The target is the insertion element IS402-like domain-containing protein from Burkholderiaceae.

Target sequence: MRAFARAPLFREVTDTEWQLIAPLLPELQGRVENRGRPGADARAVFNGMLWVLYSRSSWHAMPDRYPSFQTCHRRYRKWYDSGALKRVTVALSDSIGHELYELIRSRTAWYSSL

Starting binder, a nanobody numbered sequentially along its chain: DVQLVESGGGLVQPGGSLRLSCAYSGSTGRLLLMDWYRQAPGKERELVAGIVPSSSGYADSTNYADSVKGRFTISRDSAKNTVYLQMNSLKPEDTAVYYCNALYKRGDKSYLYWGQGTQVTVSS

A model of the two together, with the target as the first chain:
């Protein structure tokens, strides 16, 4: 598969970016927020997903500092199928959103062209 | 507070057409995305069509689920604060409750709103 003309640089989401995307993740919708517990887990999963997308690696190569690759892969598929990832890329359009869209599109068949 | 009101659902024969409307109001934030979802009995809610307003860094862009592409058209009338889903060549498998969904940004936070849904039934 053809990569970007230059490799995008991986980094974890900022606090501001996380505030924009956390309400869009199914696991966090409709929940009474308990500070640090479900949000921190979901953020770690999201950053693990970013690592996989940006490194263009297999899920099983994901570093041990992230939740298990099985968890991250399952959450990625659920977020993709529910439309949450689309919403995330739009919410981050002022930062990594366009880049993230292209990385997801190249790895997983997404929407057909108009 | 944001309110989404769907309308236009109903009973229609196979091959027929319906136009769904989603009126949106009450926001002090920026609208980033409007989507239509549907949920058939016993199934998970699925994305049908979406529109991203040009003010989100894109020209108004649309996208469709493969199962509806070529039959459904999403459009936006910003003057009326309304998004439409034109559904043509309807099939029994299009039977579902259709939901409007809106993503807003206010400051550094995003907000996701759902309408109450409108029933579409395609039956002979």
């Amino acid at each position: 598969m053809r990569a970007f003309a230059r490799a995008p640089l991986f980094r974890e989401v900022t606090d501001t970016e996380w505030q924009l995307i956390a309400p869009l993740l199914p696991e966090l919708q409709g929940r009474v927020e308990n500070r640090g517990r479900p949000g921190a887990d979901a953020r770690a999963v999201f950053n693990g997903m970013l690592w996989v997308l940006y490194s263009r690696s297999s899920w099983h190569a994901m570093p041990d500092r992230y939740p298990s690759f099985q968890t991250c892969h399952r959450r990625y598929r659920k977020w993709y199928d529910s439309g949450a990832l689309k919403r995330v890329t739009v919410a981050l359009s002022d930062s990594i959103g366009h880049e993230l869209y292209e990385l997801i599109r190249s790895r997983t068949a997404w929407y057909s062209s108009l | 507070d944001v309110q989404l009101v769907e309308s236009g659902g109903g009973l229609v024969q196979p091959g027929g057409s319906l136009r769904l409307s989603c009126a949106y109001s009450g926001s002090t934030g920026r609208l980033l995305l409007m989507d239509w979802y549907r949920q058939a009995p016993g199934k998970e809610r699925e994305l049908v069509a979406g529109i991203v307003p040009s003010s989100s860094g894109y020209a108004d862009s649309t996208n469709y689920a493969d199962s509806v592409k070529g039959r459904f058209t999403i459009s936006r009338d910003s003057a009326k604060n309304t998004v439409y889903l034109q559904m043509n060549s309807l099939k029994p498998e299009d039977t579902a409750v259709y939901y409007c969904n809106a993503l807003y940004k206010r400051g550094d936070k995003s907000y996701l709103y759902w309408g109450q849904g409108t029933q579409v039934t395609v039956s002979s």

Every structure and binding effect described here is computed, and none has been measured.

Does the binder bind the target better with G29A and S55R?

Prediction: Yes, better. Binder positions 29 in CDR1 and 55 in CDR2 make no consistent contact with the target before or after, so the contacts leave the gain unexplained. Both mutations carry forward, and this variant becomes the current lead.

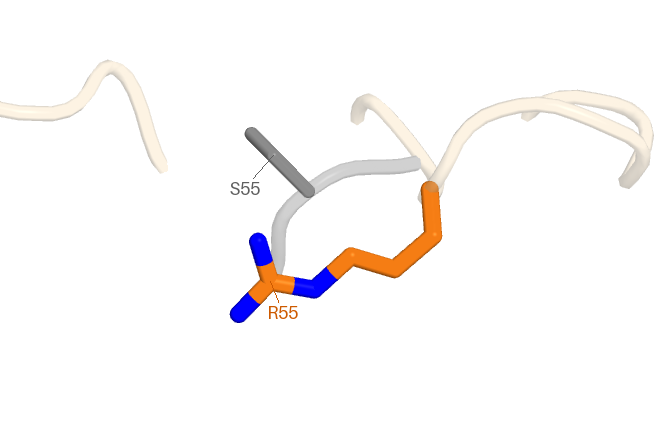
S55R, with no target residue near enough to draw; close-ups show old side chains in gray, new ones in orange and target residues in blue. The close-ups each come from a single predicted structure, whose polar contacts are dashed; the text goes by what most predictions agree on, which may be fewer bonds.

What impact do G50N and S110Y have on binding strength?

Prediction: Binding strength drops sharply. The binder's S110, in CDR3, hydrogen-bonds to the backbone of target L20 and rests against L24, while its G50, in CDR2, only grazes target K86. The variant cannot be placed reliably on the target. Tyrosine may be too bulky for serine's spot, though either mutation could be responsible.

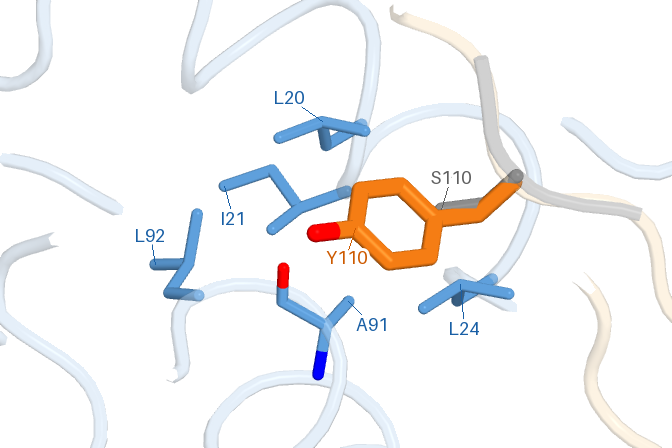
S110Y overlaid on the earlier pose, near target L20, L24 and A91.

Should I expect L32F and S110N to boost binding?

Prediction: No, expect a steep decline. The binder's L32, in CDR1, makes a hydrophobic contact with target V90. Phenylalanine keeps that character in a larger shape, and asparagine can hydrogen-bond as serine does, yet no dependable binding mode emerges. Similar chemistry may not be enough when the shape changes.

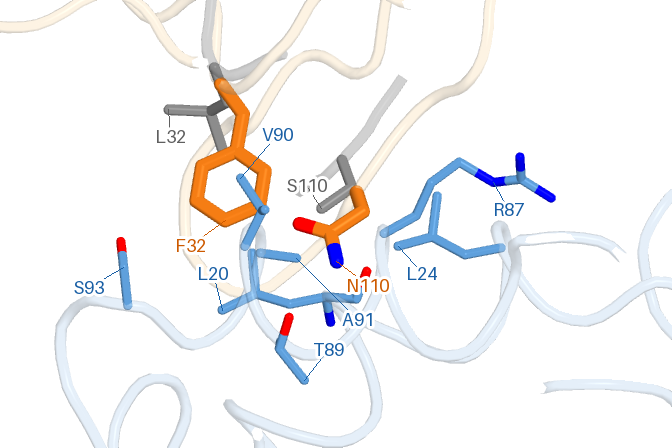
L32F and S110N overlaid on the earlier pose, near target L20, L24 and V90.

How should the variant with L32V and S110W rank against the current lead?

Prediction: Far below it. Valine shortens the side chain that reaches target V90, while tryptophan puts a large ring system where serine meets the target's L20 backbone. The modelled complex becomes uncertain, possibly through a gap at one site or crowding at the other.

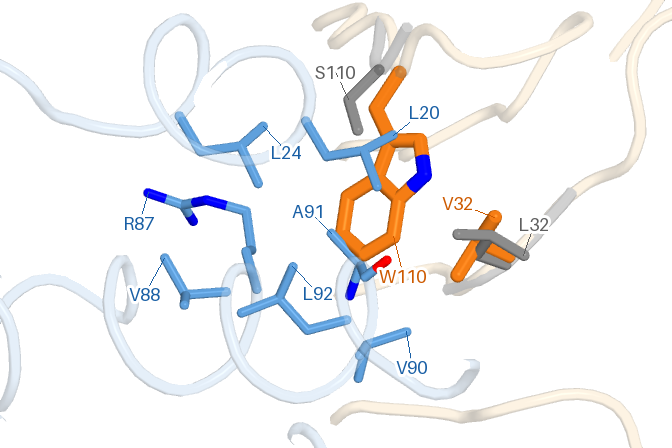
L32V and S110W overlaid on the earlier pose, near target L20, L24 and V90.

True or false: would K109R and Y111L boost the binder's affinity?

Prediction: True, affinity goes up. In CDR3, arginine at 109 brushes target L20 just as lysine did, and neither residue at 111 holds a lasting contact. However, the binder's neighboring L112 gains a contact with target L24, suggesting that the loop settles more snugly. Both mutations join the current lead.

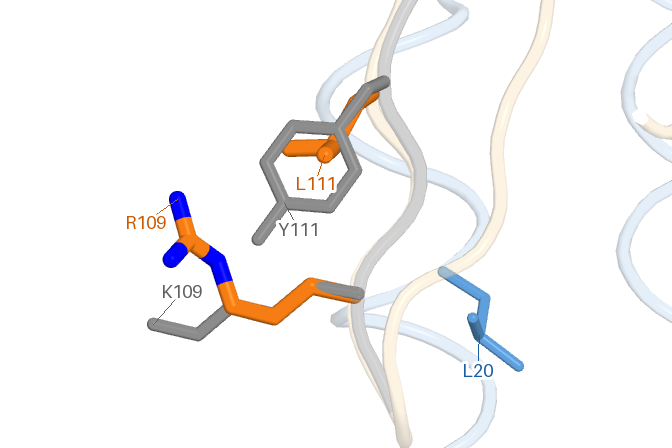
K109R and Y111L, shown with target L20.

Does the binder bind better with L32I and L112F?

Prediction: No, much worse. In the current lead, L32 meets target V90, and L112 lies against target L24 and R87. Both replacements are hydrophobic, but isoleucine branches closer to the backbone and phenylalanine adds a rigid ring. The variant has no trustworthy placement, hinting that shape matters at one or both sites.

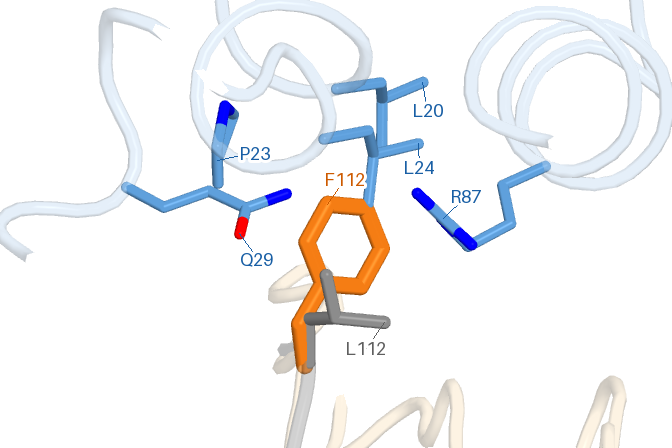
L112F overlaid on the earlier pose, near target P23, L24 and R87.

How do L33R and L112I affect binding strength?

Prediction: Binding strength decreases greatly. The binder's L33, in CDR1, nestles against target K86, R87 and V90, so arginine would bring a positive charge beside two others. Repulsion is a plausible reason that no clear binding mode remains, but isoleucine at 112 could also disturb the fit against target L24 and R87.

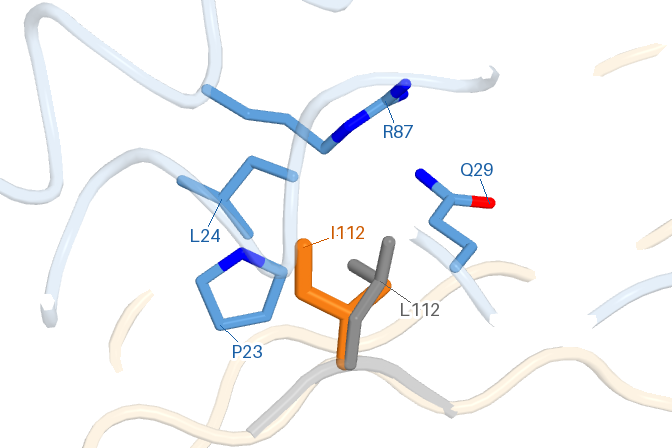
L112I overlaid on the earlier pose, near target P23, L24 and R87.

Should I expect a boost from L103V and S110R?

Prediction: No, expect a large decline. The binder's L103, in CDR3, bridges target L24, R87 and V90, and the shorter valine may not reach all three. Arginine meanwhile puts a long, charged chain where serine tucks against target L20 and L24. The variant's position on the target is left unresolved.

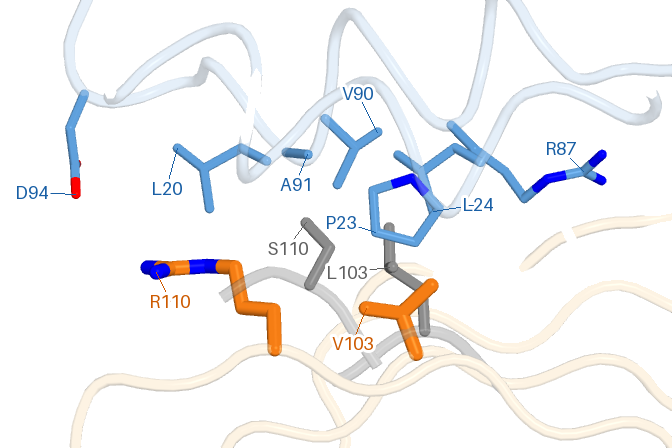
L103V and S110R overlaid on the earlier pose, near target L20, L24, R87 and V90.

Where should the variant with L32Q and S110L rank against the current lead?

Prediction: Well below it. Glutamine brings a polar amide to the hydrophobic contact with target V90. Leucine at 110 might seem a match for target L20 and L24, but it is larger than serine and has no side-chain hydrogen bond to offer. No convincing complex emerges.

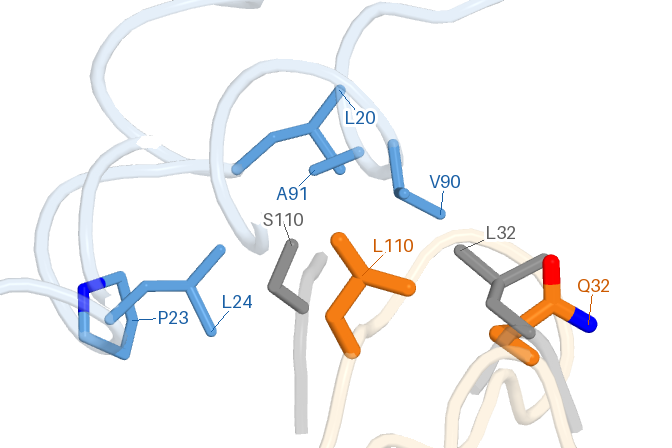
L32Q and S110L, shown with target L20, L24 and V90.

True or false: would N101H and S110D raise affinity?

Prediction: False; affinity falls a long way. The binder's N101, in CDR3, only skims target R87, and the variant's contacts are too uncertain to read. Aspartate is fairly small, but its charge probably suits the target's leucines poorly, and it cannot normally donate a hydrogen bond as serine can. The histidine may also contribute.

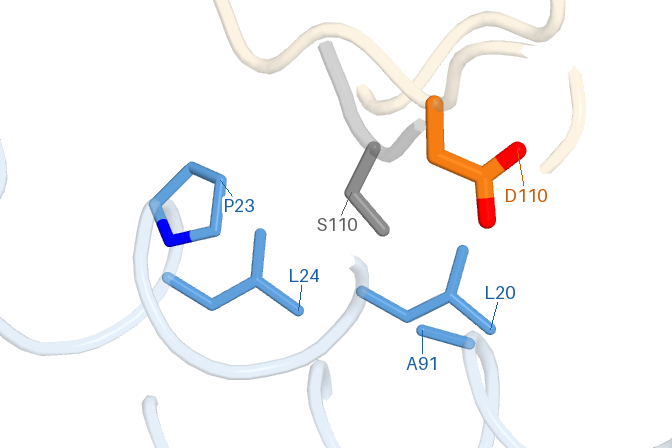
S110D overlaid on the earlier pose, near target L20, P23 and L24.

Is binding better with R30T and S110Y?

Prediction: No, far worse. The binder's R30, in CDR1, has no regular target contact to lose, whereas S110 has its hydrogen bond to target L20. Tyrosine at 110 has now left the binding mode unclear alongside two different mutations, making it the likelier cause, though it has not been tested alone.

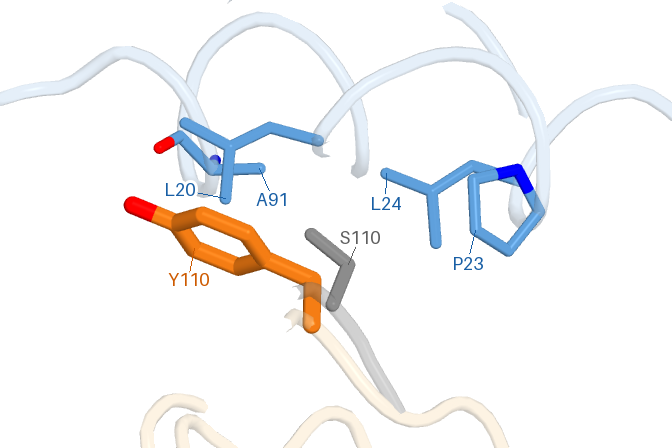
S110Y overlaid on the earlier pose, near target L20, P23, L24 and A91.

What is the impact of K105R and D108N on binding strength?

Prediction: Binding strength increases. Arginine at CDR3 position 105 keeps lysine's contact with target L20 and its salt bridge to D94. Asparagine at 108 still touches target T16 and adds a hydrogen bond to Q19, made through the backbone. That bond may help, though the two mutations cannot be separated. Both enter the current lead.

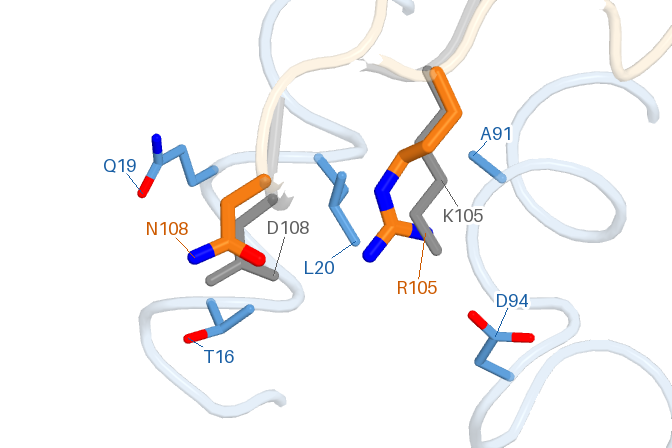
K105R and D108N, shown with target T16, Q19, L20 and D94.

Should I expect L32I and G50E to improve binding?

Prediction: No, expect a severe decline. Glutamate at 50 could in principle pair with target K86, which the glycine just brushes, but the variant finds no reliable placement. There may be little room for a side chain at 50, or isoleucine at 32 may fit target V90 less well than leucine.

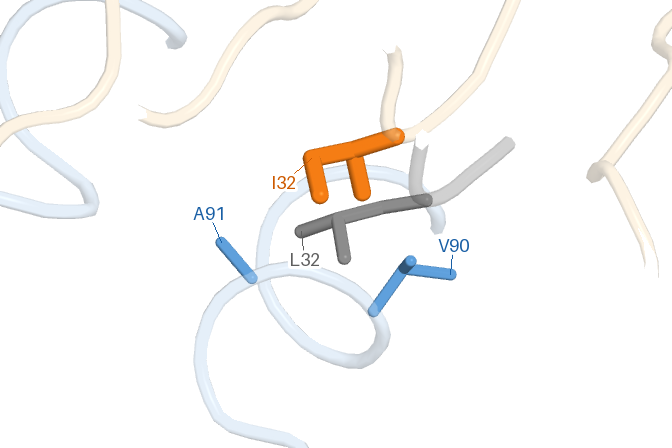
L32I, shown with target V90 and A91.

How should the variant with D35N and S110M rank against the current lead?

Prediction: Far beneath it. The binder's D35, in CDR1, forms a salt bridge with target K86, which neutral asparagine cannot reproduce. Methionine gives up the hydroxyl that serine offers the target's L20 backbone. With both polar anchors altered, the modelled arrangement becomes unreliable, and either loss could explain it.

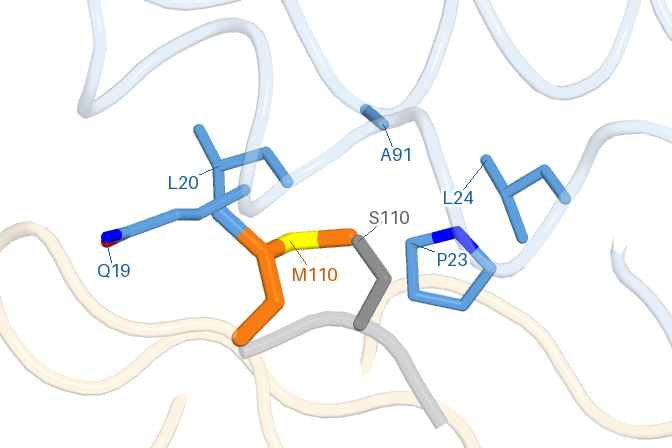
S110M, shown with target L20, P23 and L24.

True or false: would G50N and L112F boost affinity?

Prediction: False; affinity goes down substantially. Asparagine at 50 grazes target K86 as glycine did, and phenylalanine at 112 retains leucine's contacts with target L24 and R87. However, the binder's framework residue N63 loses its hydrogen bond to target K86. The added bulk may unsettle the interactions around that lysine.

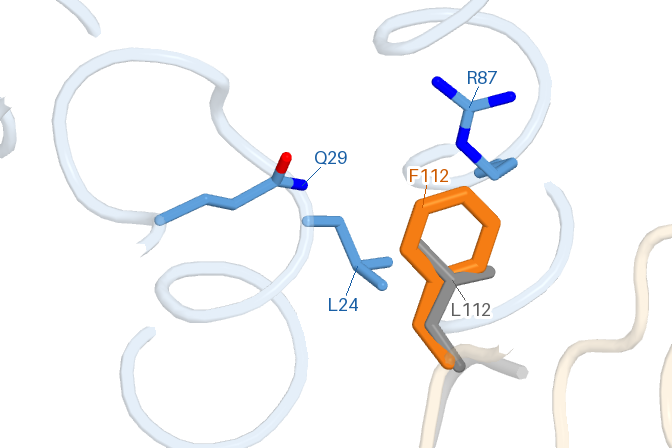
L112F, shown with target L24, Q29 and R87.

Does the binder do better with N101T and S110R?

Prediction: No, considerably worse. Threonine replaces a residue with only a glancing contact to target R87, while arginine again displaces the serine beside target L20 and L24. The binding mode is uncertain, as it was when S110R accompanied L103V, which casts suspicion on the shared mutation.

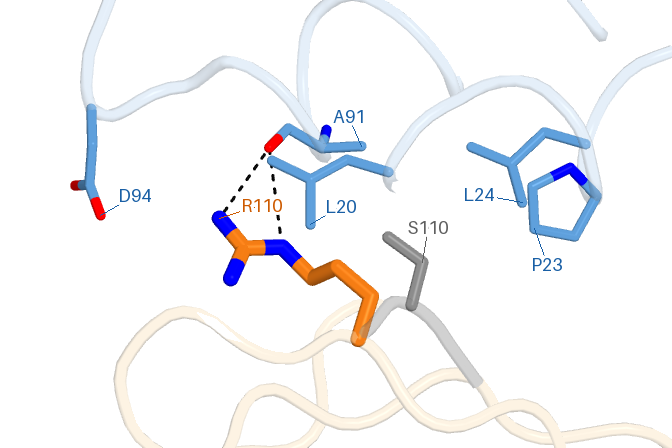
S110R, shown with target L20, L24 and D94.

What do V52I and Y58G do to binding strength?

Prediction: Binding strength rises. In CDR2, isoleucine at 52 touches target V90 as lightly as valine did, and position 58 has no persistent contact either way. But the binder's R55, introduced in the first variant, now forms a salt bridge with target D94. The loop may have rearranged to bring it within reach. Both mutations pass into the current lead.

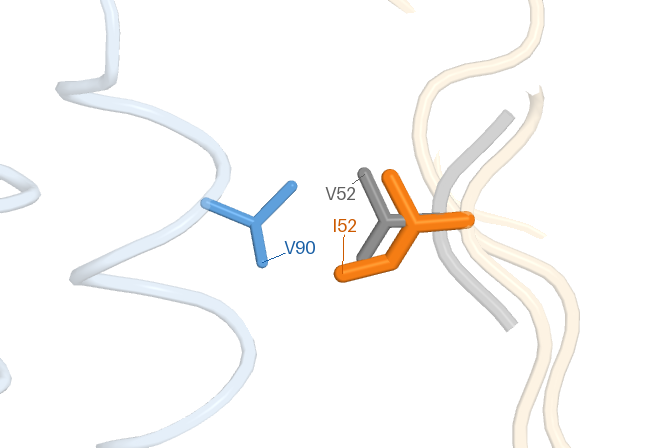
V52I, shown with target V90.

Should I expect N101K and S110R to strengthen binding?

Prediction: No, expect a major decline. Lysine puts a positive charge where asparagine skims target R87, and arginine replaces the serine that hydrogen-bonds to target L20. Charge repulsion or crowding could explain why the variant cannot be placed with any certainty.

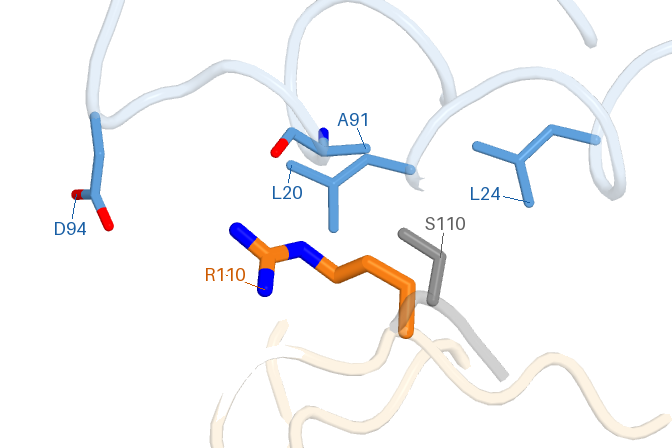
S110R overlaid on the earlier pose, near target L20, L24 and D94.

The best design overall carries G29A, V52I, S55R, Y58G, K105R, D108N, K109R and Y111L. It is predicted to bind far better than the starting nanobody, with a confidently modelled interface.

Final sequence: DVQLVESGGGLVQPGGSLRLSCAYSGSTARLLLMDWYRQAPGKERELVAGIIPSRSGGADSTNYADSVKGRFTISRDSAKNTVYLQMNSLKPEDTAVYYCNALYRRGNRSLLYWGQGTQVTVSS

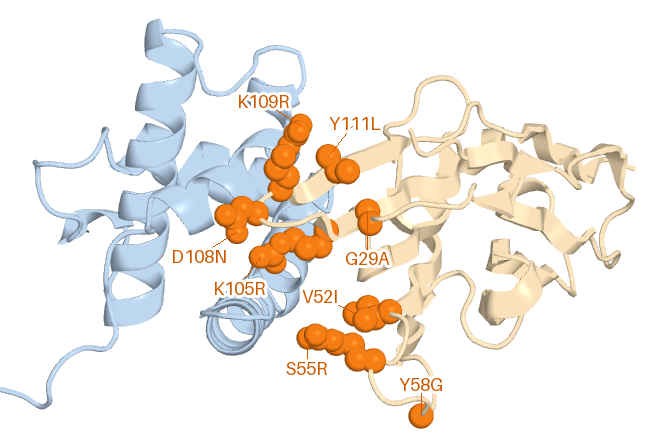
The final complex, with the target in pale blue, the binder in pale orange and side chains that differ from the start as orange spheres.

For this target, the predictions favor leucines at binder positions 32, 33, 103 and 112, covering the helical surface formed by target L24, V90, K86 and R87. They also favor a small hydroxyl side chain at 110, where serine hydrogen-bonds to the target's L20 backbone.

Around that core, the favored design matches the target's charges. The binder's acidic D35 and polar N63 engage target K86, its framework Y37 hydrogen-bonds to target R87, and its basic R55 and R105 pair with target D94.

The predictions argue against replacing S110, reshaping the leucines even conservatively, adding a side chain at G50, changing N101, neutralizing D35 or placing positive charge beside target K86 and R87. Because mutations always came in pairs, these cautions are inferences, best supported at 110 and 32. The predicted gains come from the edges of the interface and from substitutions that preserve existing contacts.